Student: The target is the ribosomal silencing factor RsfS from Bacillota: MENLAKFVKSLDEKHAEDIVVLDMQNHSPIYDYMIITTAKNDRLAQGIIRELKDLEGTTDLTLKHIEGAHHAEWVLADFGTIVVHVFTPETRLEYNLEKLWADVPRVNIEGMLV

The starting binder is an antibody Fv: VH: QVQLQESGPGLVKPSETLSLTCTVSGFSVSSYGLHWVRQAPGKGLEWLGVINTKGKTFYNTPFTSRLTISVDTSKNQFSLKLSSVTAADTAVYYCARQEQTYFDHWGQGTLVTVSS VL: EIVLTQSPDFQSVTPKEKVTITCRASQSIFERLHWYQQKPDQSPKLLIKHASTLESGIPSRFSGSGSGTDFTLTINSLEAEDAATYYCQQFFTTPATFGQGTKLEIK

Computed backbone of the complex, before any changes:
């Protein structure tokens, strides 16, 4: 939970939009939390990617892998127990991970943004 | 060095419980997701289930009512029990260690035959 | 459940030729597709992780590519020891699933 708040705050500070956090603990054998967010343009996506790499130095989590199909269209950053998906707006709607995981509880992140 | 080794009876009677143990070395059973995968003779690989680092289990749907995966941290082992077996459960059973979404180390496998 | 469909099911190949095996996922799994080699009476052995990353100790004649739903395993200049069955695998969603396998034999 403390690590999760650092992720959410960092993404918000880098202008990631529509941040959704899924509580995966009862639905995934791998992840505790999945973060889904939108980067509005390529410059913001590059800033978010750099910030995700820097989170390794400010949390007790290790960045295991970063993946991307078309640079900024869909980036996956895997920290073991937390995974972050950064989409462009059109790609987020196309793959619709939120619908895939519709039955997974959402975390209220408003307290992490203050 | 990382090693996994399956053990257990090679022959099980129909309607009985298949019980296998995977003994691991070079890592702690509490540090990785640990899986069972089986392969019927001449057939492909079938995922059975996993026990994660928090001791939570996730089973493939056809096995939910019959499968139990457990861990014994003091012996550095994890185990499989599959109840009410039939000839369809005849297979080579593998234990495997998870890294991210792939299986980086596998046991050698043990053949279990279900026969009268 | 994500279905992985491999092609071909079987291929008889000549040494030193290039071999291509495909795997198609029923929905996008991003780059989280992995390849295994299984020789007769042996356990599967990880070859390629995350579609294209070669596992340590695997010969460089093996390579992988693809993302989304379409993935390819390539063996450049096949060797006799590469006769085996090859499987693709995903765990993007639970349950983990494997392709049906592609058996390679030497002519």

Where do they meet?

Tutor: All structures and binding effects here are predictions, so experiments might show something different. HC and LC mark the antibody's heavy and light chains, each numbered sequentially; unmarked residues are the target's.

HC CDR2 cradles the target loop around Pro29. LC CDR1 covers a sheet where hydrophobic Trp74 and Leu76 lie beside acidic Glu67 and Asp78, while HC CDR3 reaches Lys64.

Student: Is the swap LC F30W likely to make the binder stickier?

Tutor: No, it is predicted to be less sticky. LC Phe30 rests on Glu67, Trp74 and Leu76. Tryptophan keeps Trp74 but trades the others for Phe87, Tyr95 and Leu97, perhaps because it is too bulky to settle against Leu76. Phenylalanine stays.

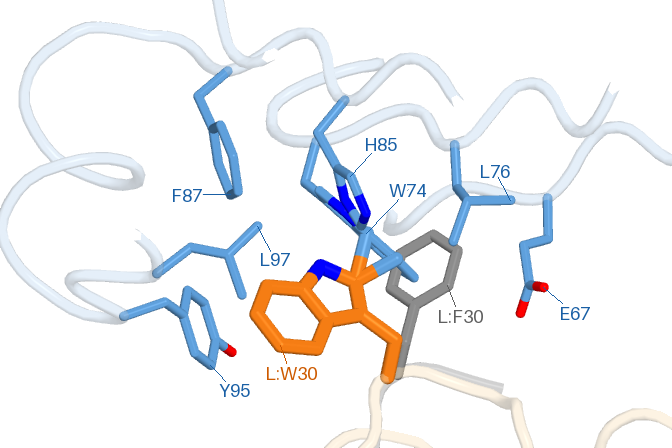
LC F30W near target Trp74, Leu76 and Tyr95, with the old side chain gray, the new orange and the target blue. Dashes in these pictures mark polar contacts in a single prediction; some don't hold up in repeat predictions, and the text doesn't count them.

Student: Up, down, or flat: binding after LC F30I?

Tutor: Flat, as modelled. Isoleucine keeps Trp74 and Leu76 and lets go of Glu67, which gains a backbone hydrogen bond from LC Glu31. A smaller hydrophobic residue seems sufficient, but the swap is not adopted.

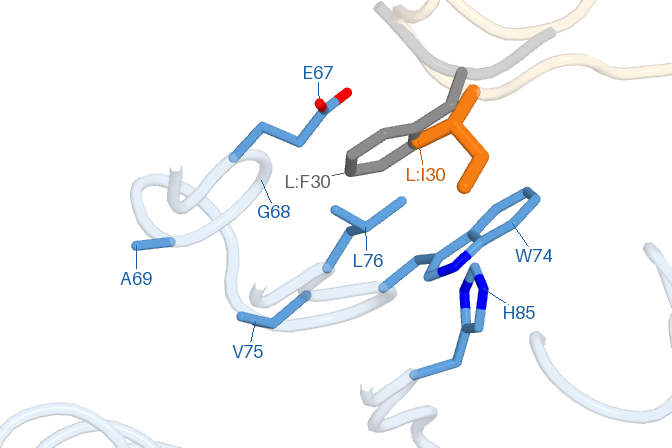
LC F30I near target Glu67, Trp74 and Leu76.

Student: Does HC V50E with LC R32L compromise recognition?

Tutor: Yes, predicted recognition suffers badly, and the candidate is dropped. Neither new residue can be placed reliably. Plausibly, leucine forfeits LC Arg32's salt bridges to Glu67 and Asp78, while glutamate puts a charge where HC Val50 touches nonpolar Pro29.

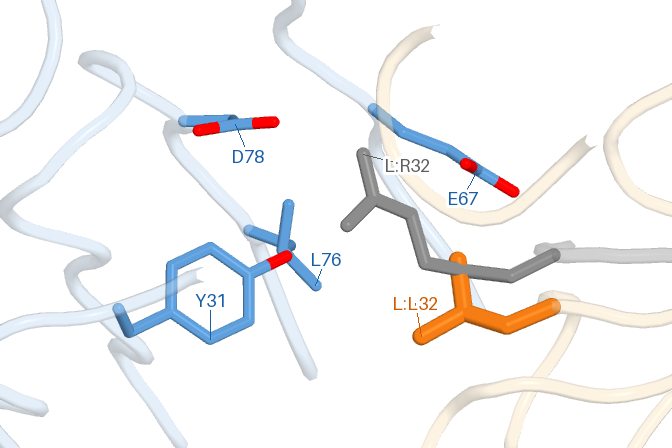
LC R32L near target Tyr31, Glu67 and Asp78.

Student: Are HC K54R and LC R32K likely to make it stickier?

Tutor: No, expect little change, so neither is kept. HC Arg54 preserves the salt bridge to Asp32 and adds a hydrogen bond to Gln25's backbone. LC Lys32 holds Glu67 but loses Asp78 and Tyr31. Gains and losses may cancel.

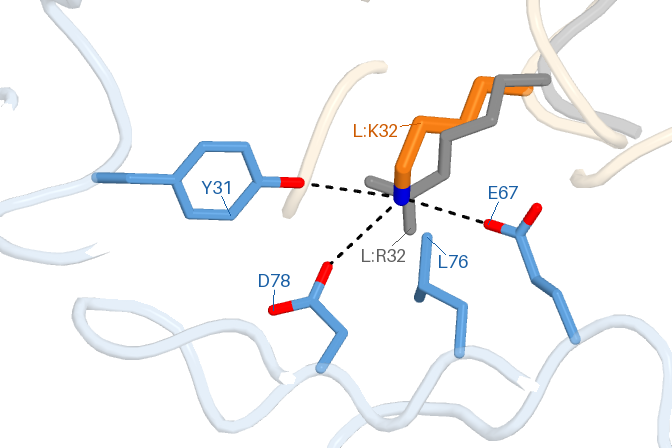
LC R32K near target Tyr31, Glu67 and Asp78.

Student: Up, down, or flat after HC F58W?

Tutor: Predicted binding goes up, making this the best design so far. HC Phe58 lies along the loop from Asn26 to Pro29, whereas tryptophan touches just Ser28 and Pro29. Its broader ring may cover the proline better, though the contacts alone do not explain the gain.

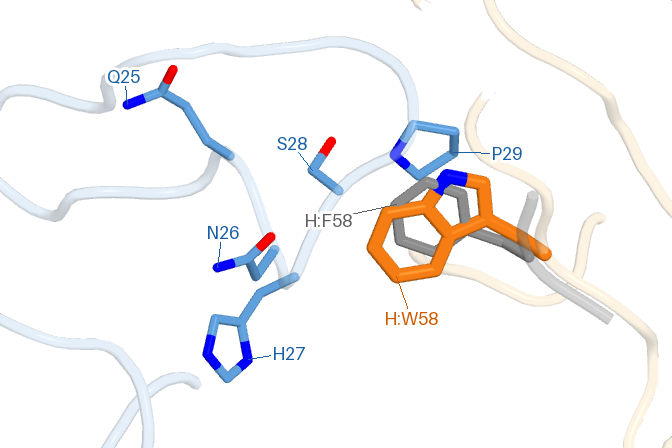
HC F58W beside the target loop from Gln25 to Pro29.

Student: Does adding HC T101G and LC F30I compromise recognition?

Tutor: Yes, severely in the prediction, so both are discarded. HC Thr101 grazes Ile30 and Tyr31, glycine only Ile30, and LC Ile30 now holds only Trp74. Since that isoleucine is tolerated alone in the starting design, glycine may be loosening HC CDR3.

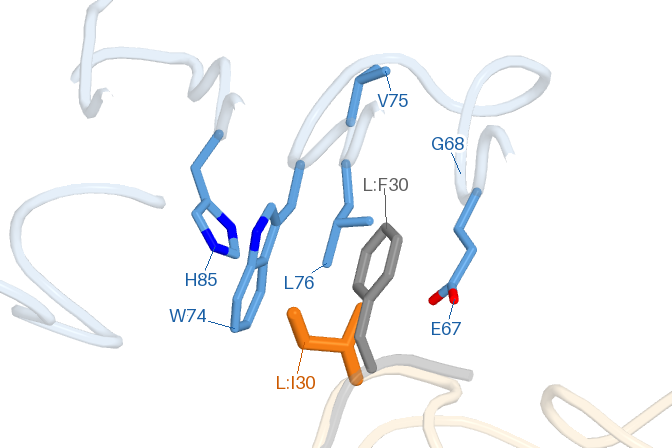
LC F30I near target Trp74 and Leu76.

Student: Is LC Q27V likely to make it stickier?

Tutor: No, computed binding is about the same. The glutamine merely brushes Leu100 and valine makes no lasting contact, so little seems at stake. Glutamine stays.

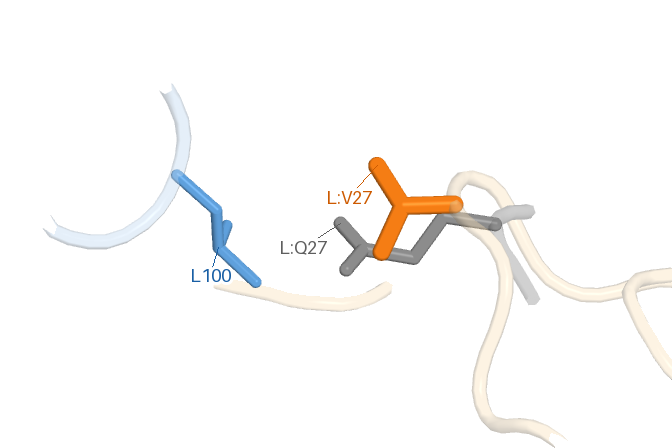
LC Q27V near target Leu100.

Student: Which way does binding go with HC E99Q and LC F30W?

Tutor: Far down, by prediction, and neither is kept. Neutral HC Gln99 loses the salt bridge to Lys64, and LC Trp30 again leaves Glu67 and Leu76. The two costs may add up.

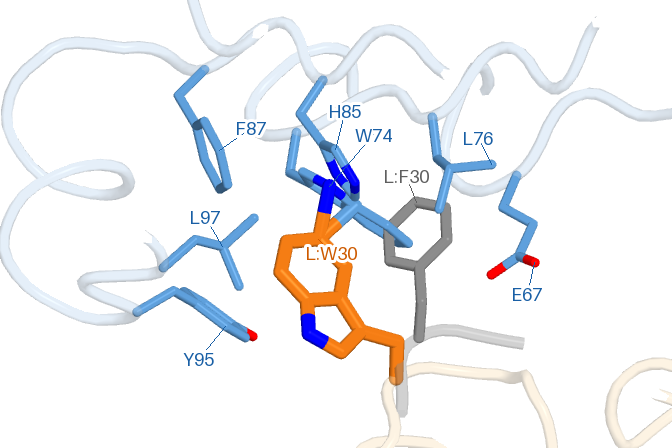
LC F30W near target Trp74, Phe87 and Tyr95.

Student: Do LC S28V and LC R32W compromise recognition?

Tutor: Yes, the predicted loss is large, so both are dropped. LC Val28 touches Tyr95 as serine does. LC Trp32 lies against Tyr31, Leu76 and Val83 but cannot replace arginine's salt bridges, probably leaving Glu67 and Asp78 without a countercharge.

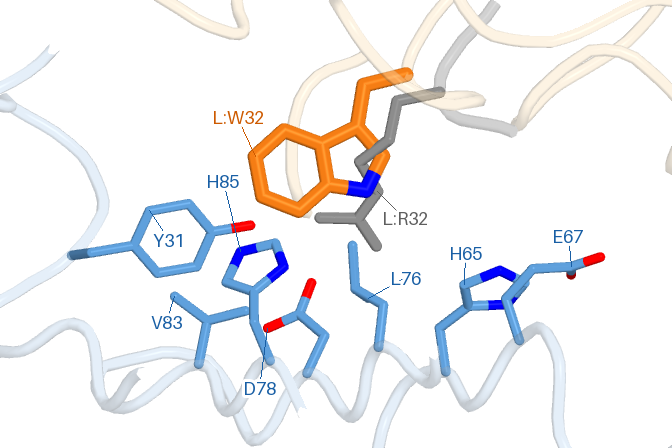
LC R32W near target Glu67, Asp78 and Val83.

Student: Is HC E99S alone likely to make it stickier?

Tutor: No, it is modelled as less sticky. Short, uncharged serine finds no stable partner, suggesting that glutamate's bridge to Lys64 helps in this design. Glutamate stays.

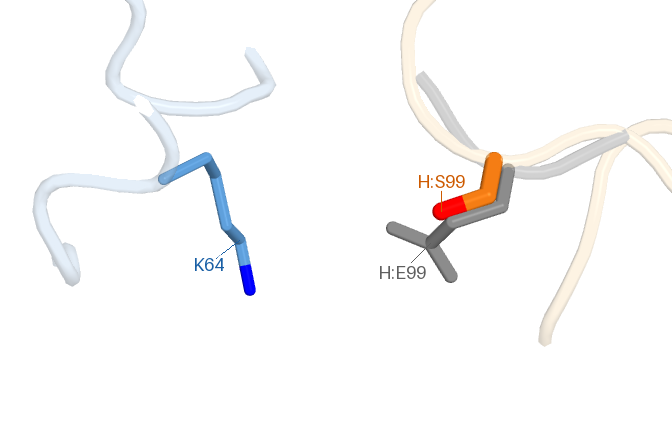
HC E99S near target Lys64.

Student: Up, down, or flat after HC N52Q with LC T93K?

Tutor: Sharply down in the prediction, so neither is retained. HC Gln52 keeps Pro29 and adds a hydrogen bond to its backbone, but HC Val50 loses that proline. LC Lys93 meets Trp101 as threonine does. Longer side chains may crowd the fit, though the contacts leave the cause unclear.

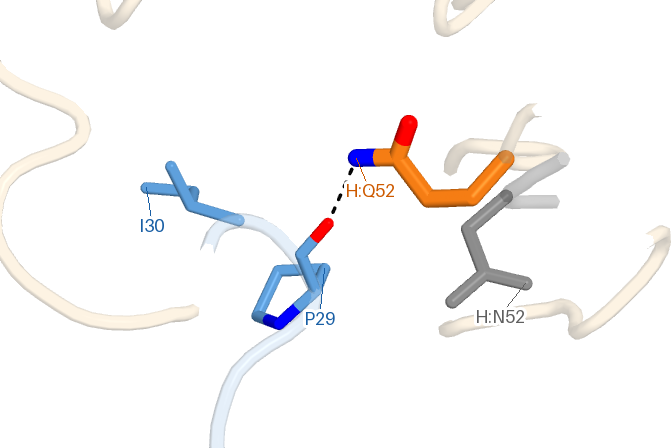
HC N52Q near target Pro29 and Ile30.

Student: Does HC K54R with LC F30L compromise recognition?

Tutor: No, predicted recognition is essentially unaffected. HC Arg54 keeps Asp32 and adds Gln25, while LC Leu30 covers Glu67, Trp74 and Leu76 like phenylalanine. Both preserve the original chemistry, and neither is carried forward.

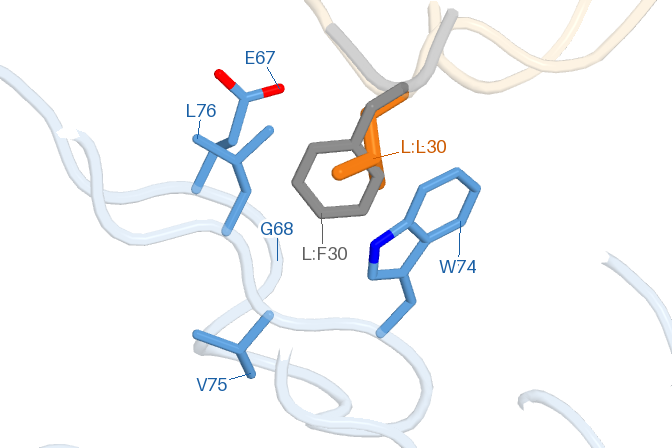
LC F30L near target Glu67, Trp74 and Leu76.

Student: Are LC F30E and LC E31Y likely to make it stickier?

Tutor: No, it is expected to be far less sticky, and both are rejected. LC Glu30 retains only Trp74, bringing negative charge to a greasy patch bordered by acids. LC Tyr31 touches Glu67 and Trp74 but loses the backbone hydrogen bond to Glu67, and LC Arg32's bridge to that residue also goes.

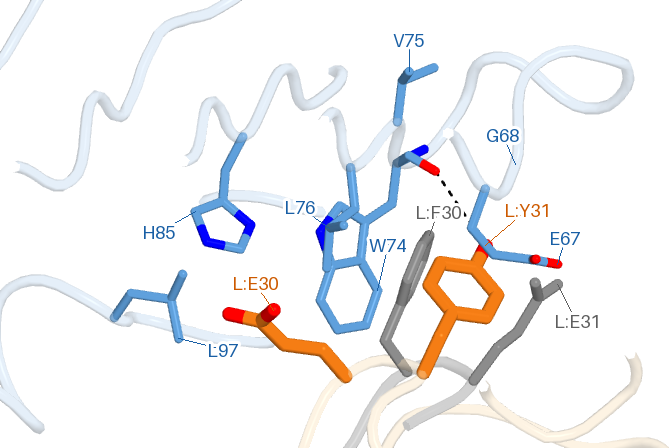
LC F30E and LC E31Y near target Glu67, Trp74 and Leu76.

Student: Up, down, or flat with HC N52V and LC F92Y?

Tutor: Flat, as computed, so the design is unchanged. LC Phe92 has no steady partner here, whereas tyrosine reaches Met34 and hydrogen-bonds to His85. HC Val52 still touches Pro29, but HC Val50 loses it and HC Glu99 loses its Lys64 bridge, possibly offsetting that bond.

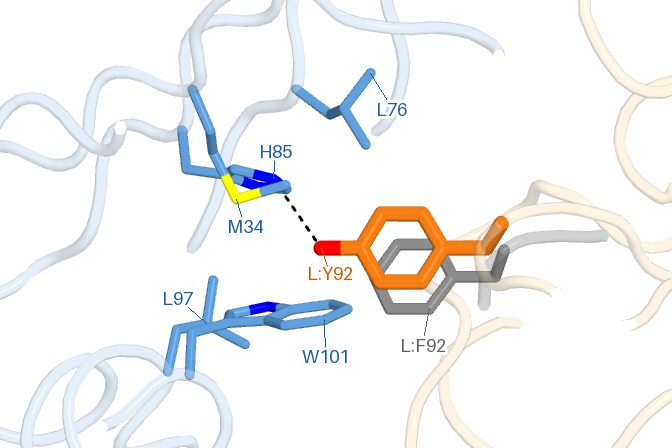
LC F92Y near target Met34 and His85.

Student: Do LC F91E and LC T94H compromise recognition?

Tutor: No, predicted recognition improves, and both join the best design so far. LC Glu91 keeps Ile30 but releases Pro29, while LC His94 settles against that proline, which threonine only skims. HC Gln98 also gains Ile30. The loop may be better enclosed, but neither swap can be credited alone.

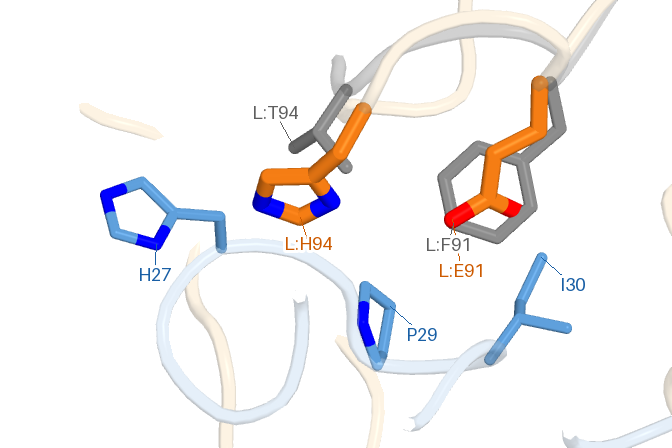
LC F91E and LC T94H near target Pro29 and Ile30.

Student: Are LC R32K and LC F92Y together likely to make it stickier?

Tutor: Yes, it is predicted to be stickier, and both are kept. LC Lys32 gives up the Tyr31 hydrogen bond but here bridges both Glu67 and Asp78. LC Tyr92 trades Trp74 for Met34 and hydrogen-bonds to His85, while LC Phe30 gains His85 and Phe87. This apparently outweighs losses that include HC Glu99's bridge. Each swap appears earlier in a flat candidate, so context seems to matter.

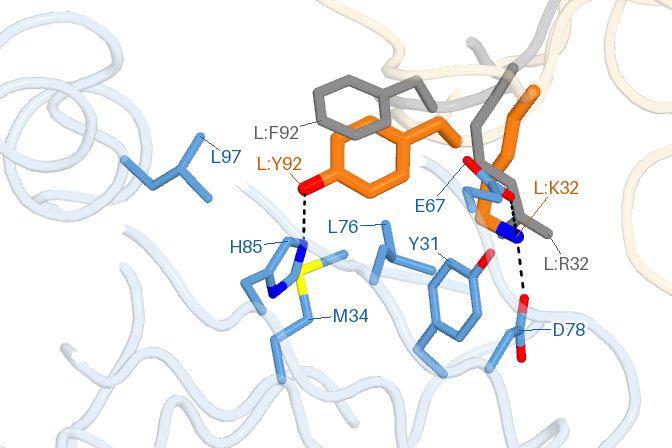
LC R32K and LC F92Y near target Met34, Glu67, Asp78 and His85.

Student: Up, down, or flat after LC E31Y alone?

Tutor: Down, by prediction, so glutamate stays. Tyrosine removes a like-charge pairing with Glu67, but loses the backbone-mediated hydrogen bonds to Glu67 and Gly68. LC Lys32 loses its Glu67 bridge too, although HC Glu99 regains Lys64. That local network seems worth more than relieving the repulsion.

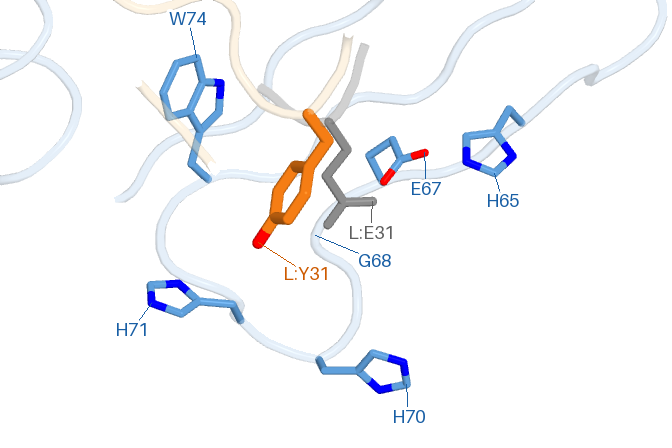
LC E31Y near target Glu67, Gly68 and Trp74.

Student: Which design is best overall?

Tutor: The one carrying HC F58W with LC R32K, F91E, F92Y and T94H. It is predicted to bind far better than the start, with a confidently modelled interface: VH: QVQLQESGPGLVKPSETLSLTCTVSGFSVSSYGLHWVRQAPGKGLEWLGVINTKGKTWYNTPFTSRLTISVDTSKNQFSLKLSSVTAADTAVYYCARQEQTYFDHWGQGTLVTVSS VL: EIVLTQSPDFQSVTPKEKVTITCRASQSIFEKLHWYQQKPDQSPKLLIKHASTLESGIPSRFSGSGSGTDFTLTINSLEAEDAATYYCQQEYTHPATFGQGTKLEIK

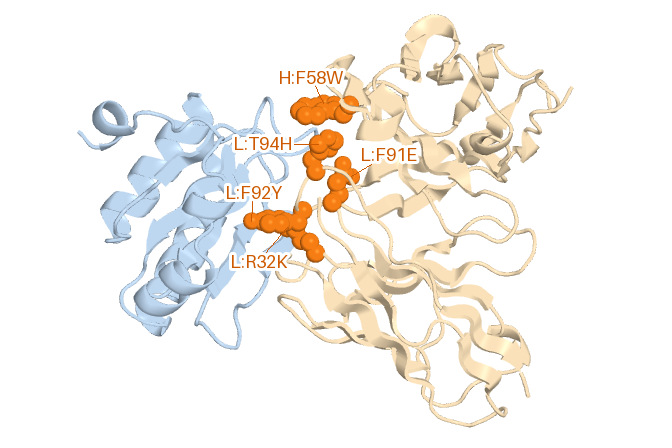
The final complex, with the target pale blue, the binder pale orange and the changed side chains as orange spheres.

Student: So what does this target want from a binder?

Tutor: Around the Pro29 loop, the predictions favor HC Trp58's broad ring, small nonpolar HC Val50, and LC His94 paired with LC Glu91. A positive side chain at HC 54 suits Asp32.

On the sheet, they favor phenylalanine or a smaller hydrophobic residue at LC 30 over Trp74 and Leu76, and a positive charge at LC 32 reaching both Glu67 and Asp78. LC Glu31 and LC Tyr92 supply hydrogen bonds alongside.

They disfavor tryptophan at LC 30, tyrosine at LC 31 and removing HC Glu99's charge, although its bridge is not always present. On weaker evidence, from paired swaps, they also argue against uncharged LC 32, glycine at HC 101, acids at LC 30 or HC 50, and HC Gln52 combined with LC Lys93.